Nanobody replacements against a phage XkdN-like protein

A phenylalanine on a glycine-rich loop marks this site on the phage XkdN-like protein from Negativicutes. The site also takes in helices and a pair of short strands.

Target sequence: MNLAEALLAADAGKVMKKATKDFEVKRLSGIIGEPFLLHLCQIPSRRVREIQDGAVKFDRNNKPVGADTYKLQIMLLVDGITNKDFDNREVLKHYGAGTRKDLFEKLFNAGEIADIAEQITELCGFGGEQGAAKVEEVKN

Starting nanobody: QVQLQESGGGLVQAGGSLRLSCVASGRTAGIFIMVWFRQAPGKERKFVAAINNGKTYYAESVKGRFTISRDNAKNTVHLQMNSLKPEDTAVYYCHSQAFFTYFDYWGKGTQVTVSS

The predicted pose of the binder on its target:
């Protein structure tokens, strides 16, 4: 099979469609009395790399020594949560938040931030730590 | 949970070469930065080299002599060490952080000894 021929025959809209899912924050659903649903979306690959690069920790000699996990997680939320409700200026003002990032830090606890970030990373193609590797071992 | 295992250490004469490997296993999806550190006896752990999204970084003391590379198909990072000097003698540690966890992962280390 010629890959170029297969790509030309394919529906470009289906090939390039971004992955999405809804995610319920149950604690907040209980407080507000109705489902608190986040609309999560795949982040473009270039932007994922920018988030990764921005989260690299450097020591006092400007050498990279690891990553700031919290910064990774919160920036995934900022880009991966698509609900326009979080851009509403009155909502931001009500919670004393200057930005979407500030609002998310006020709304969600550490465990929720980690859970939401994990869902977003799965949408970005990092699904299941061993899923891709196990499929390759079995089929390839 | 990610497990890191170093290999390739040993005894080598000054001017020689060694190739260290760090194999990641377990929940390896989302690992993006891999760092080599080294620790000589009685000294603090020091940065050696790192790779993140294809971009490489080196300590000044090893620049031009060491090369870090990543084999994504094998979840392996290599450190090619050329022109070895006695001052490169240390335990070399592999370190990483996964995209979706809070945990830093460290290997148990591999001894490199460079004799004059």
């Amino acid at each position: 099979m010629n890959l170029a021929e297969a790509l030309l025959a394919a529906d470009a809209g289906k090939v390039m469609k971004k992955a999405t899912k809804d995610f319920e924050v149950k604690r907040l659903s209980g407080i507000i009395g109705e489902p608190f649903l986040l609309h999560l979306c795949q982040i473009p690959s270039r932007r994922v790399r920018e988030i990764q690069d921005g989260a690299v920790k450097f020591d006092r000699n400007n050498k990279p020594v690891g990553a700031d996990t919290y910064k990774l997680q919160i920036m995934l939320l900022v880009d991966g949560i698509t609900n326009k409700d979080f851009d509403n200026r009155e909502v931001l003002k009500h919670y004393g938040a200057g930005t979407r990032k500030d609002l998310f830090e006020k709304l969600f606890n550490a465990g929720e931030i980690a859970d939401i970030a994990e869902q977003i990373t799965e949408l970005c193609g990092f699904g299941g730590e061993q899923g891709a590797a196990k499929v390759e071992e079995v089929k390839n | 949970q990610v497990q890191l295992q170093e290999s390739g250490g040993g005894l080598v004469q000054a001017g020689g070469s060694l190739r260290l490997s760090c194999v990641a296993s377990g929940r390896t999806a989302g690992i993006f930065i891999m760092v080599w550190f080294r620790q000589a006896p009685g000294k603090e752990r020091k940065f050696v080299a790192a790779i993140n999204n294809g971009k490489t970084y080196y300590a000044e003391s090893v620049k031009g002599r060491f090369t870090i590379s990543r084999d994504n198909a094998k979840n392996t990072v290599h450190l090619q060490m050329n022109s070895l000097k006695p001052e490169d003698t240390a335990v070399y540690y592999c370190h990483s952080q996964a995209f979706f966890t809070y945990f830093d992962y460290w290997g148990k280390g591999t001894q490199v000894t460079v004799s004059s």

Every structure and outcome here comes from computation, not from measurement. Numbering is sequential along each chain, with no antibody scheme.

At the start, the binder's CDR3 meets the target's helices and Phe126, CDR2 lies against target Arg49, Gln52 and Asp53, and the framework covers target Pro64 and Val65. CDR1 spans helices and strands. Each mutant is made from the working design, the best so far, and compared with it. All replacements are in the binder.

Q: What happens on changing phenylalanine 99 to leucine in CDR3?

A: Computed binding goes down. Phe99 nestles among target Gln52, Leu72, Leu76, Thr121 and Phe126, and with leucine the binder cannot be placed reliably. Leucine is hydrophobic too, so the ring's size and flat shape probably matter.

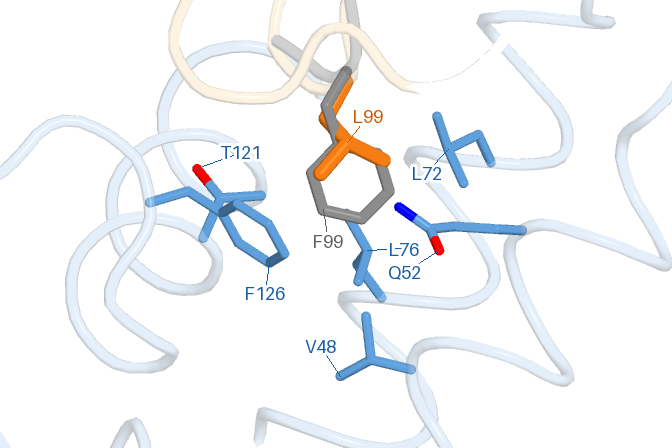
Phenylalanine 99 (gray) to leucine (orange), with target residues including Leu72, Leu76 and Phe126 in blue. Throughout, dashed lines are the polar contacts of just the one model drawn; the text goes by what most predictions agree on, which may be fewer bonds.

Q: How does alanine 29 to valine, in CDR1, fare?

A: It comes out behind in the prediction. Ala29 only grazes target Phe126 and Gly128, yet the mutant has no dependable docking position. A branched side chain may crowd this loop, though such light contacts do not settle the cause.

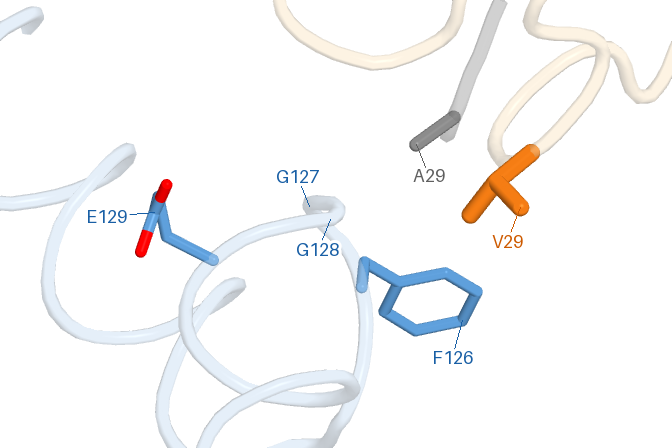
Alanine 29 to valine, beside target Phe126, Gly127 and Gly128.

Q: What about arginine 27 to histidine and isoleucine 33 to valine in CDR1, with tyrosine 102 to asparagine in CDR3?

A: The combination is expected to hurt. Arg27 forms a salt bridge with target Glu118, Ile33 rests on target Val56 and Gly66, and Tyr102 on target Thr69 and Ala114. The mutant's placement is uncertain. Each side chain shrinks, but none can be blamed alone.

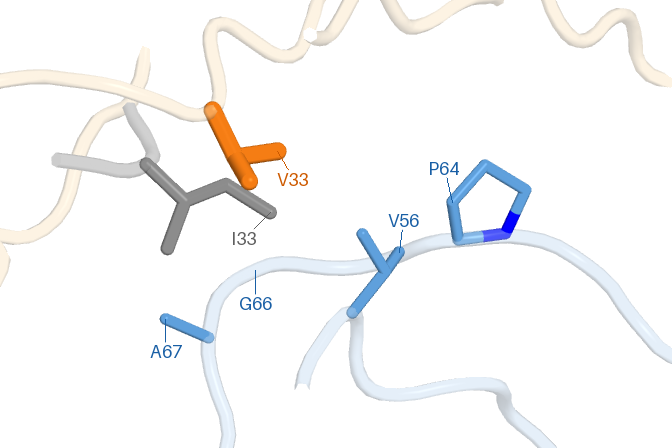
Isoleucine 33 to valine, near target Val56, Pro64 and Gly66.

Q: What does phenylalanine 32 to asparagine do in CDR1?

A: It sends computed binding down. Phe32 lies against target Gln52, Ala67 and Leu72, and no convincing complex emerges with asparagine. A small polar amide is probably poor cover for this largely nonpolar patch.

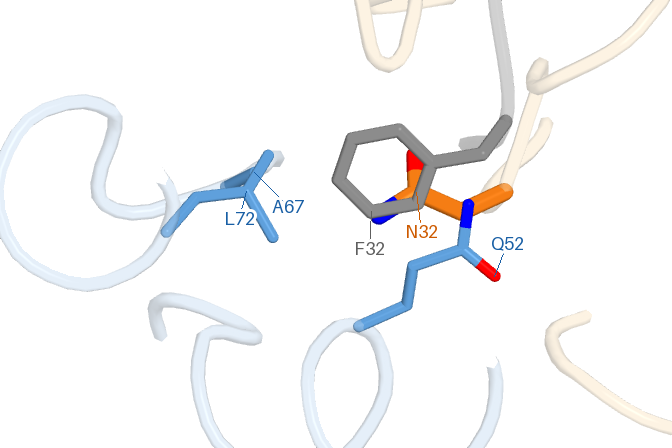
Phenylalanine 32 to asparagine, with target Gln52, Ala67 and Leu72.

Q: And glycine 26 to threonine with threonine 28 to lysine, both in CDR1?

A: The prediction is about level, so neither is kept. Neither original residue holds the target steadily, nor does Thr26. Lys28 gains a backbone hydrogen bond to target Gly127 and touches target Ala132, while binder Tyr57 reaches target Phe58. Binder Phe37 and His95 let go of target Val65, perhaps cancelling those gains.

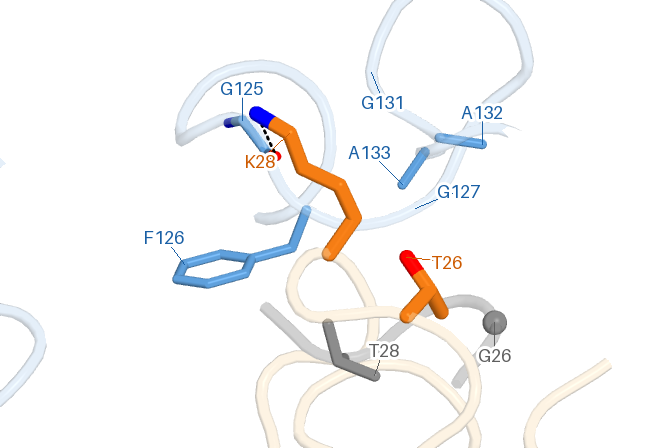
Threonine 28 to lysine and glycine 26 to threonine near target Gly127 and Ala132, with the old binder laid onto the new pose.

Q: What follows from asparagine 53 to serine in CDR2 with tyrosine 102 to histidine?

A: This mutant falls behind in the prediction. Binder Asn53 leans on target Arg49 and hydrogen-bonds to target Gln52, while Tyr102 touches target Thr69 and Ala114. Shorter side chains may not reach, but the modelled complex is too uncertain to tell. The starting nanobody remains the working design.

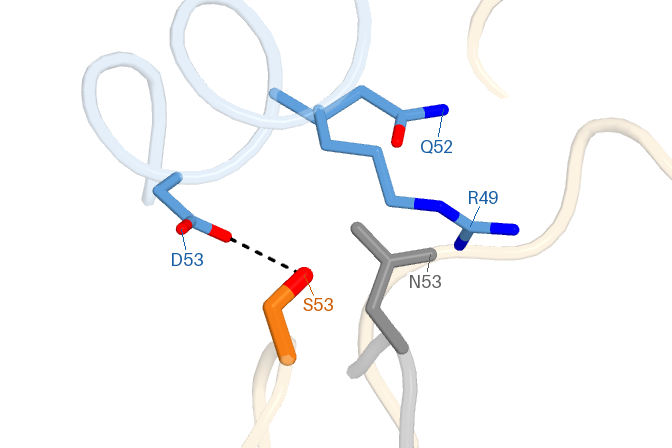
Asparagine 53 to serine, with target Arg49, Gln52 and Asp53.

Q: How does glutamine 97 to phenylalanine, in CDR3, compare?

A: Computed binding goes up, and this becomes the working design. Gln97 hydrogen-bonds to target Thr69 and the backbone of target Ala67. Phenylalanine gives up those bonds but stays against Ala67. The binder shifts, bringing its Ile33 onto target Pro64 and its Lys63 near the like-charged target Lys63. Nonpolar packing apparently outweighs both the lost bonds and any repulsion.

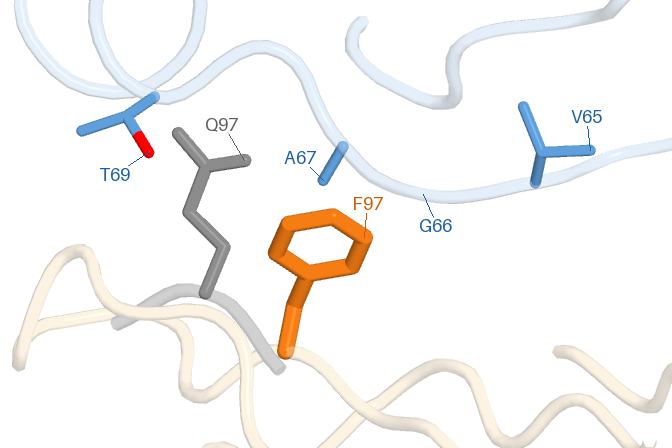
Glutamine 97 to phenylalanine, beside target Ala67 and Thr69.

Q: What about glycine 30 to serine in CDR1, with asparagine 52 to valine and asparagine 53 to histidine in CDR2?

A: Together they come out ahead in the prediction and are carried forward. In the working design, both asparagines hydrogen-bond to target Asp53. Val52 instead rests on target Pro64, a nonpolar match, while His53 hydrogen-bonds to target Arg49, Gln52 and Asp53. Ser30, like the glycine, only brushes target Phe126, and binder Phe32 leaves target Ala67. The credit cannot be divided.

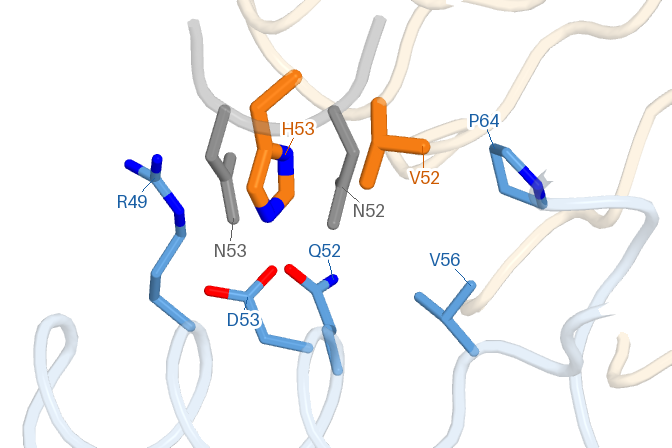
Asparagine 53 to histidine and asparagine 52 to valine, with target Arg49, Gln52, Asp53 and Pro64.

Q: What comes of serine 30 to isoleucine, phenylalanine 32 to threonine and histidine 53 to tyrosine?

A: Computed binding drops sharply. Ile30 settles on target Phe126, and Tyr53 lies across the histidine's partners but hydrogen-bonds only to target Gln52. Thr32 loses the ring's hold on target Gln52 and Leu72. That loss is a likely contributor, since removing this ring alone is also predicted to hurt.

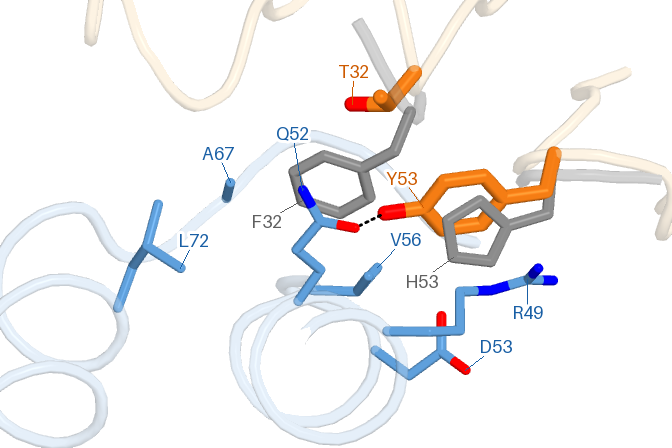
Histidine 53 to tyrosine and phenylalanine 32 to threonine, with target Arg49, Gln52, Asp53 and Leu72.

Q: How does histidine 53 to asparagine fare alongside phenylalanine 100 to glycine in CDR3?

A: Computed binding hardly moves, and the working design stands. Asn53 still hydrogen-bonds to target Gln52 and Asp53, though it merely touches target Arg49. Phe100 covers target Phe126 and Gly127, whereas glycine skims target Thr121 and Phe126. Binder Ile33 trades target Pro64 for Val56 and Ala67. The replacements may each be neutral or may offset one another.

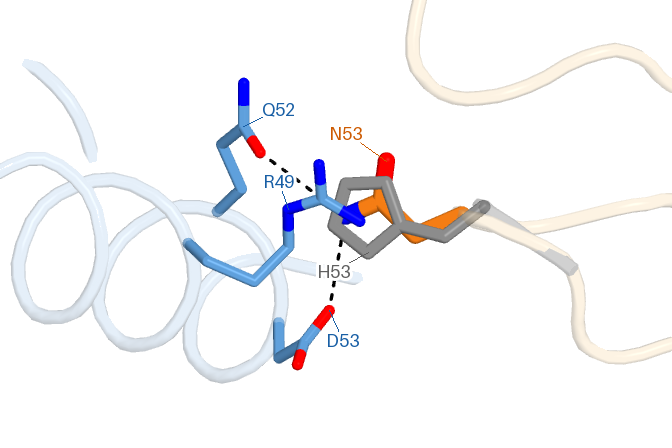
Histidine 53 to asparagine, beside target Arg49, Gln52 and Asp53.

Q: What does tyrosine 102 to threonine do by itself?

A: It roughly ties in the prediction and is not kept. Tyr102 lies along target Thr69, Leu72, Gln73 and Leu76, its backbone hydrogen-bonding to Thr69. Threonine retains only the packing against Thr69, suggesting that the ring contributes less than its broad contact implies.

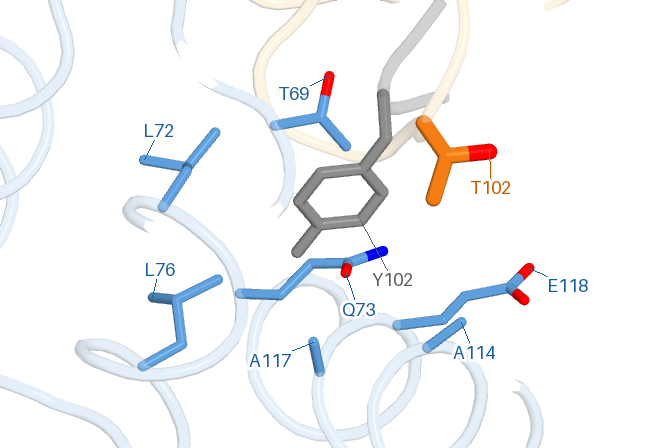
Tyrosine 102 to threonine, with target Thr69, Leu72, Gln73 and Leu76.

Q: And serine 30 to tyrosine, isoleucine 33 to histidine and phenylalanine 99 to threonine?

A: These are expected to hurt badly. Tyr30 gains contact with target Thr121, Phe126 and Gly127, while His33 keeps target Gly66 but loses Pro64. Thr99 has no stable partner, abandoning the pocket around target Val48, Leu72, Leu76 and Phe126. Binder Phe32, Val35 and His53 lose contacts too. The lost ring is a plausible cause, given the leucine result at 99, but is not isolated here.

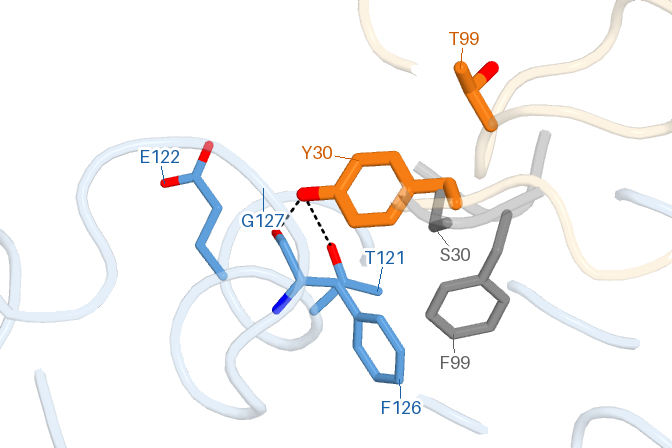
Phenylalanine 99 to threonine and serine 30 to tyrosine near target Thr121 and Phe126, with the old binder laid onto the new pose.

Q: What happens with threonine 28 to glycine and tyrosine 102 to leucine?

A: The pair is expected to help, and both join the working design. Where Thr28 has no lasting contact, Gly28 bonds backbone to backbone with target Gly128, perhaps because glycine bends more freely. Binder Gly26 does likewise with target Gln130, Ser25 touches target Gly131, and Arg27 forms a salt bridge with target Glu122. Leu102 keeps the tyrosine's packing against target Leu72, Gln73 and Leu76. Either replacement could be responsible.

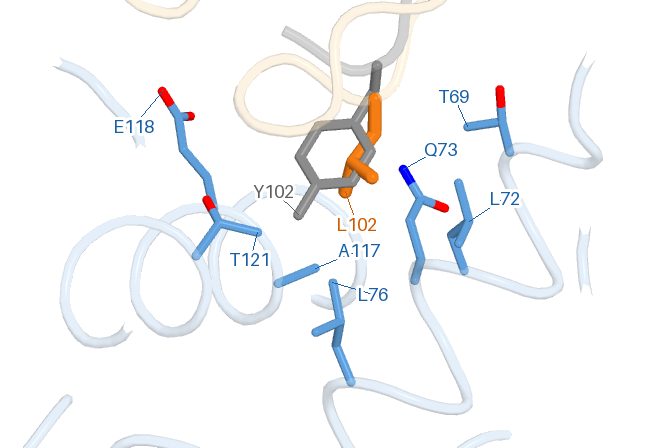
Tyrosine 102 to leucine, with target Thr69, Leu72, Gln73 and Leu76.

Q: What does phenylalanine 100 to glycine do on its own?

A: Computed binding goes up, and the glycine is kept. The ring's contacts with target Glu118, Thr121, Glu122, Phe126 and Gly127 give way to a hydrogen bond from the binder's backbone to Thr121. Binder Ser30 closes onto target Phe126, while Leu102 loses its backbone bond to target Thr69. Glycine may let CDR3 sit closer, although its level result alongside asparagine 53 suggests that context matters.

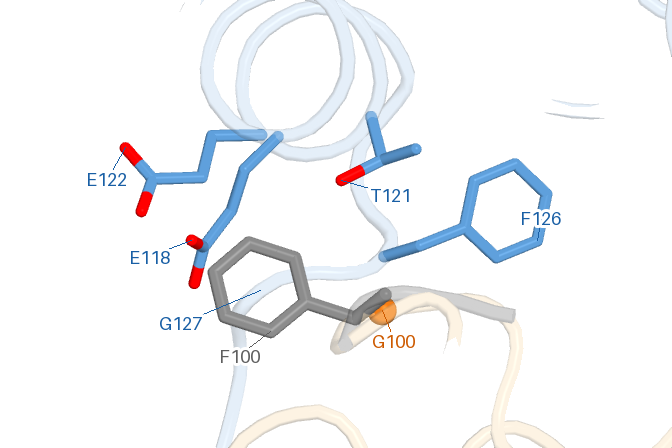
Phenylalanine 100 to glycine, with target Glu118, Thr121 and Phe126.

Q: How about valine 35 to phenylalanine, at the end of CDR1?

A: It comes out far behind in the prediction. Val35 touches target Val65, whereas the ring spreads over target Pro64, Val65 and Gly66. Binder Ile33 moves off target Gly66 and onto Val56. Despite the wider contact, the extra bulk probably disturbs a close fit along the strand.

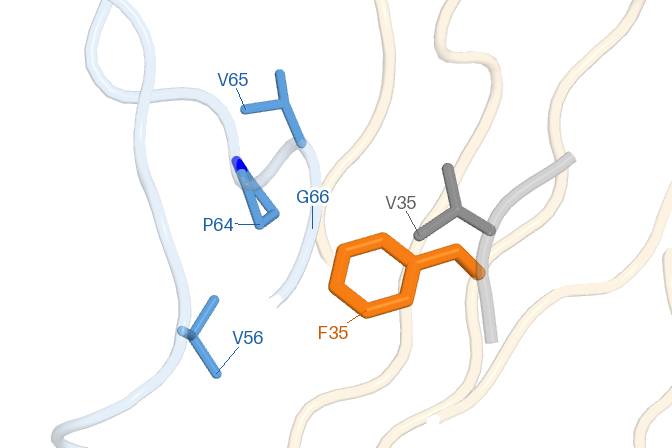
Valine 35 to phenylalanine, against target Pro64, Val65 and Gly66.

Q: What results from isoleucine 33 to aspartate with leucine 102 to glutamate?

A: Computed binding falls steeply. Ile33 covers target Pro64 and Gly66, and Leu102 now sits among target Leu72, Leu76, Ala117 and Thr121. The mutant yields no trustworthy arrangement. Burying negative charges on these mostly nonpolar surfaces is probably costly, though each replacement's share is unknown.

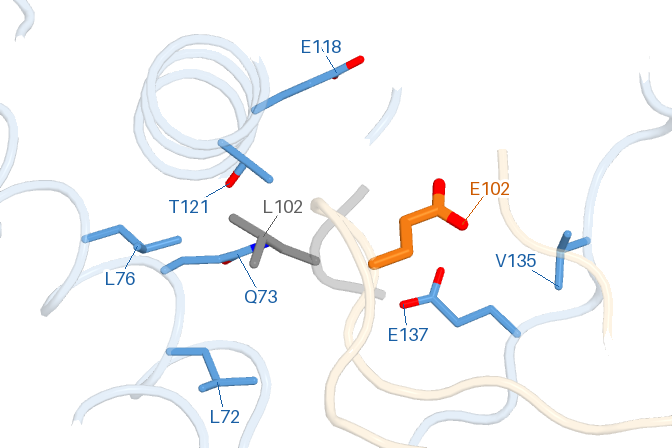
Leucine 102 to glutamate, with target Leu72, Leu76, Glu118 and Thr121.

The best design overall carries Gly28, Ser30, Val52, His53, Phe97, Gly100 and Leu102, and comes out far ahead of the start in the prediction.

Final sequence: QVQLQESGGGLVQAGGSLRLSCVASGRGASIFIMVWFRQAPGKERKFVAAIVHGKTYYAESVKGRFTISRDNAKNTVHLQMNSLKPEDTAVYYCHSFAFGTLFDYWGKGTQVTVSS

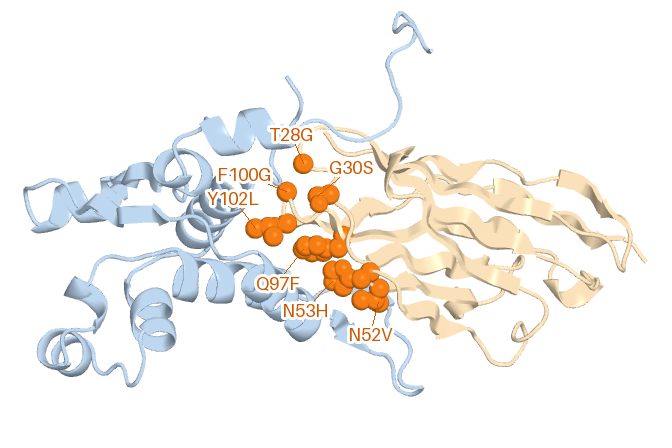
The whole final complex, with the target pale blue, the binder pale orange and side chains that differ from the start as orange spheres.

For this target, the predictions favor aromatic rings at binder positions 99, 32 and 97: Phe99 between the target's helices and Phe126, Phe32 against target Gln52 and Leu72, and Phe97 over target Ala67. They favor moderately sized nonpolar side chains at binder positions 33, 35 and 52, along target Pro64 to Gly66, and a hydrogen-bonding residue such as histidine at 53. Leucine suits binder position 102, where a ring appears unnecessary. Glycines at binder positions 28 and 100 allow backbone bonds to the target. Support for the residues at 28, 33, 52 and 53, and for leucine at 102, comes only from combined replacements.

The predictions argue against shrinking the binder's rings at 32 or 99, adding bulk at 29 or 35, and placing acidic side chains together at 33 and 102.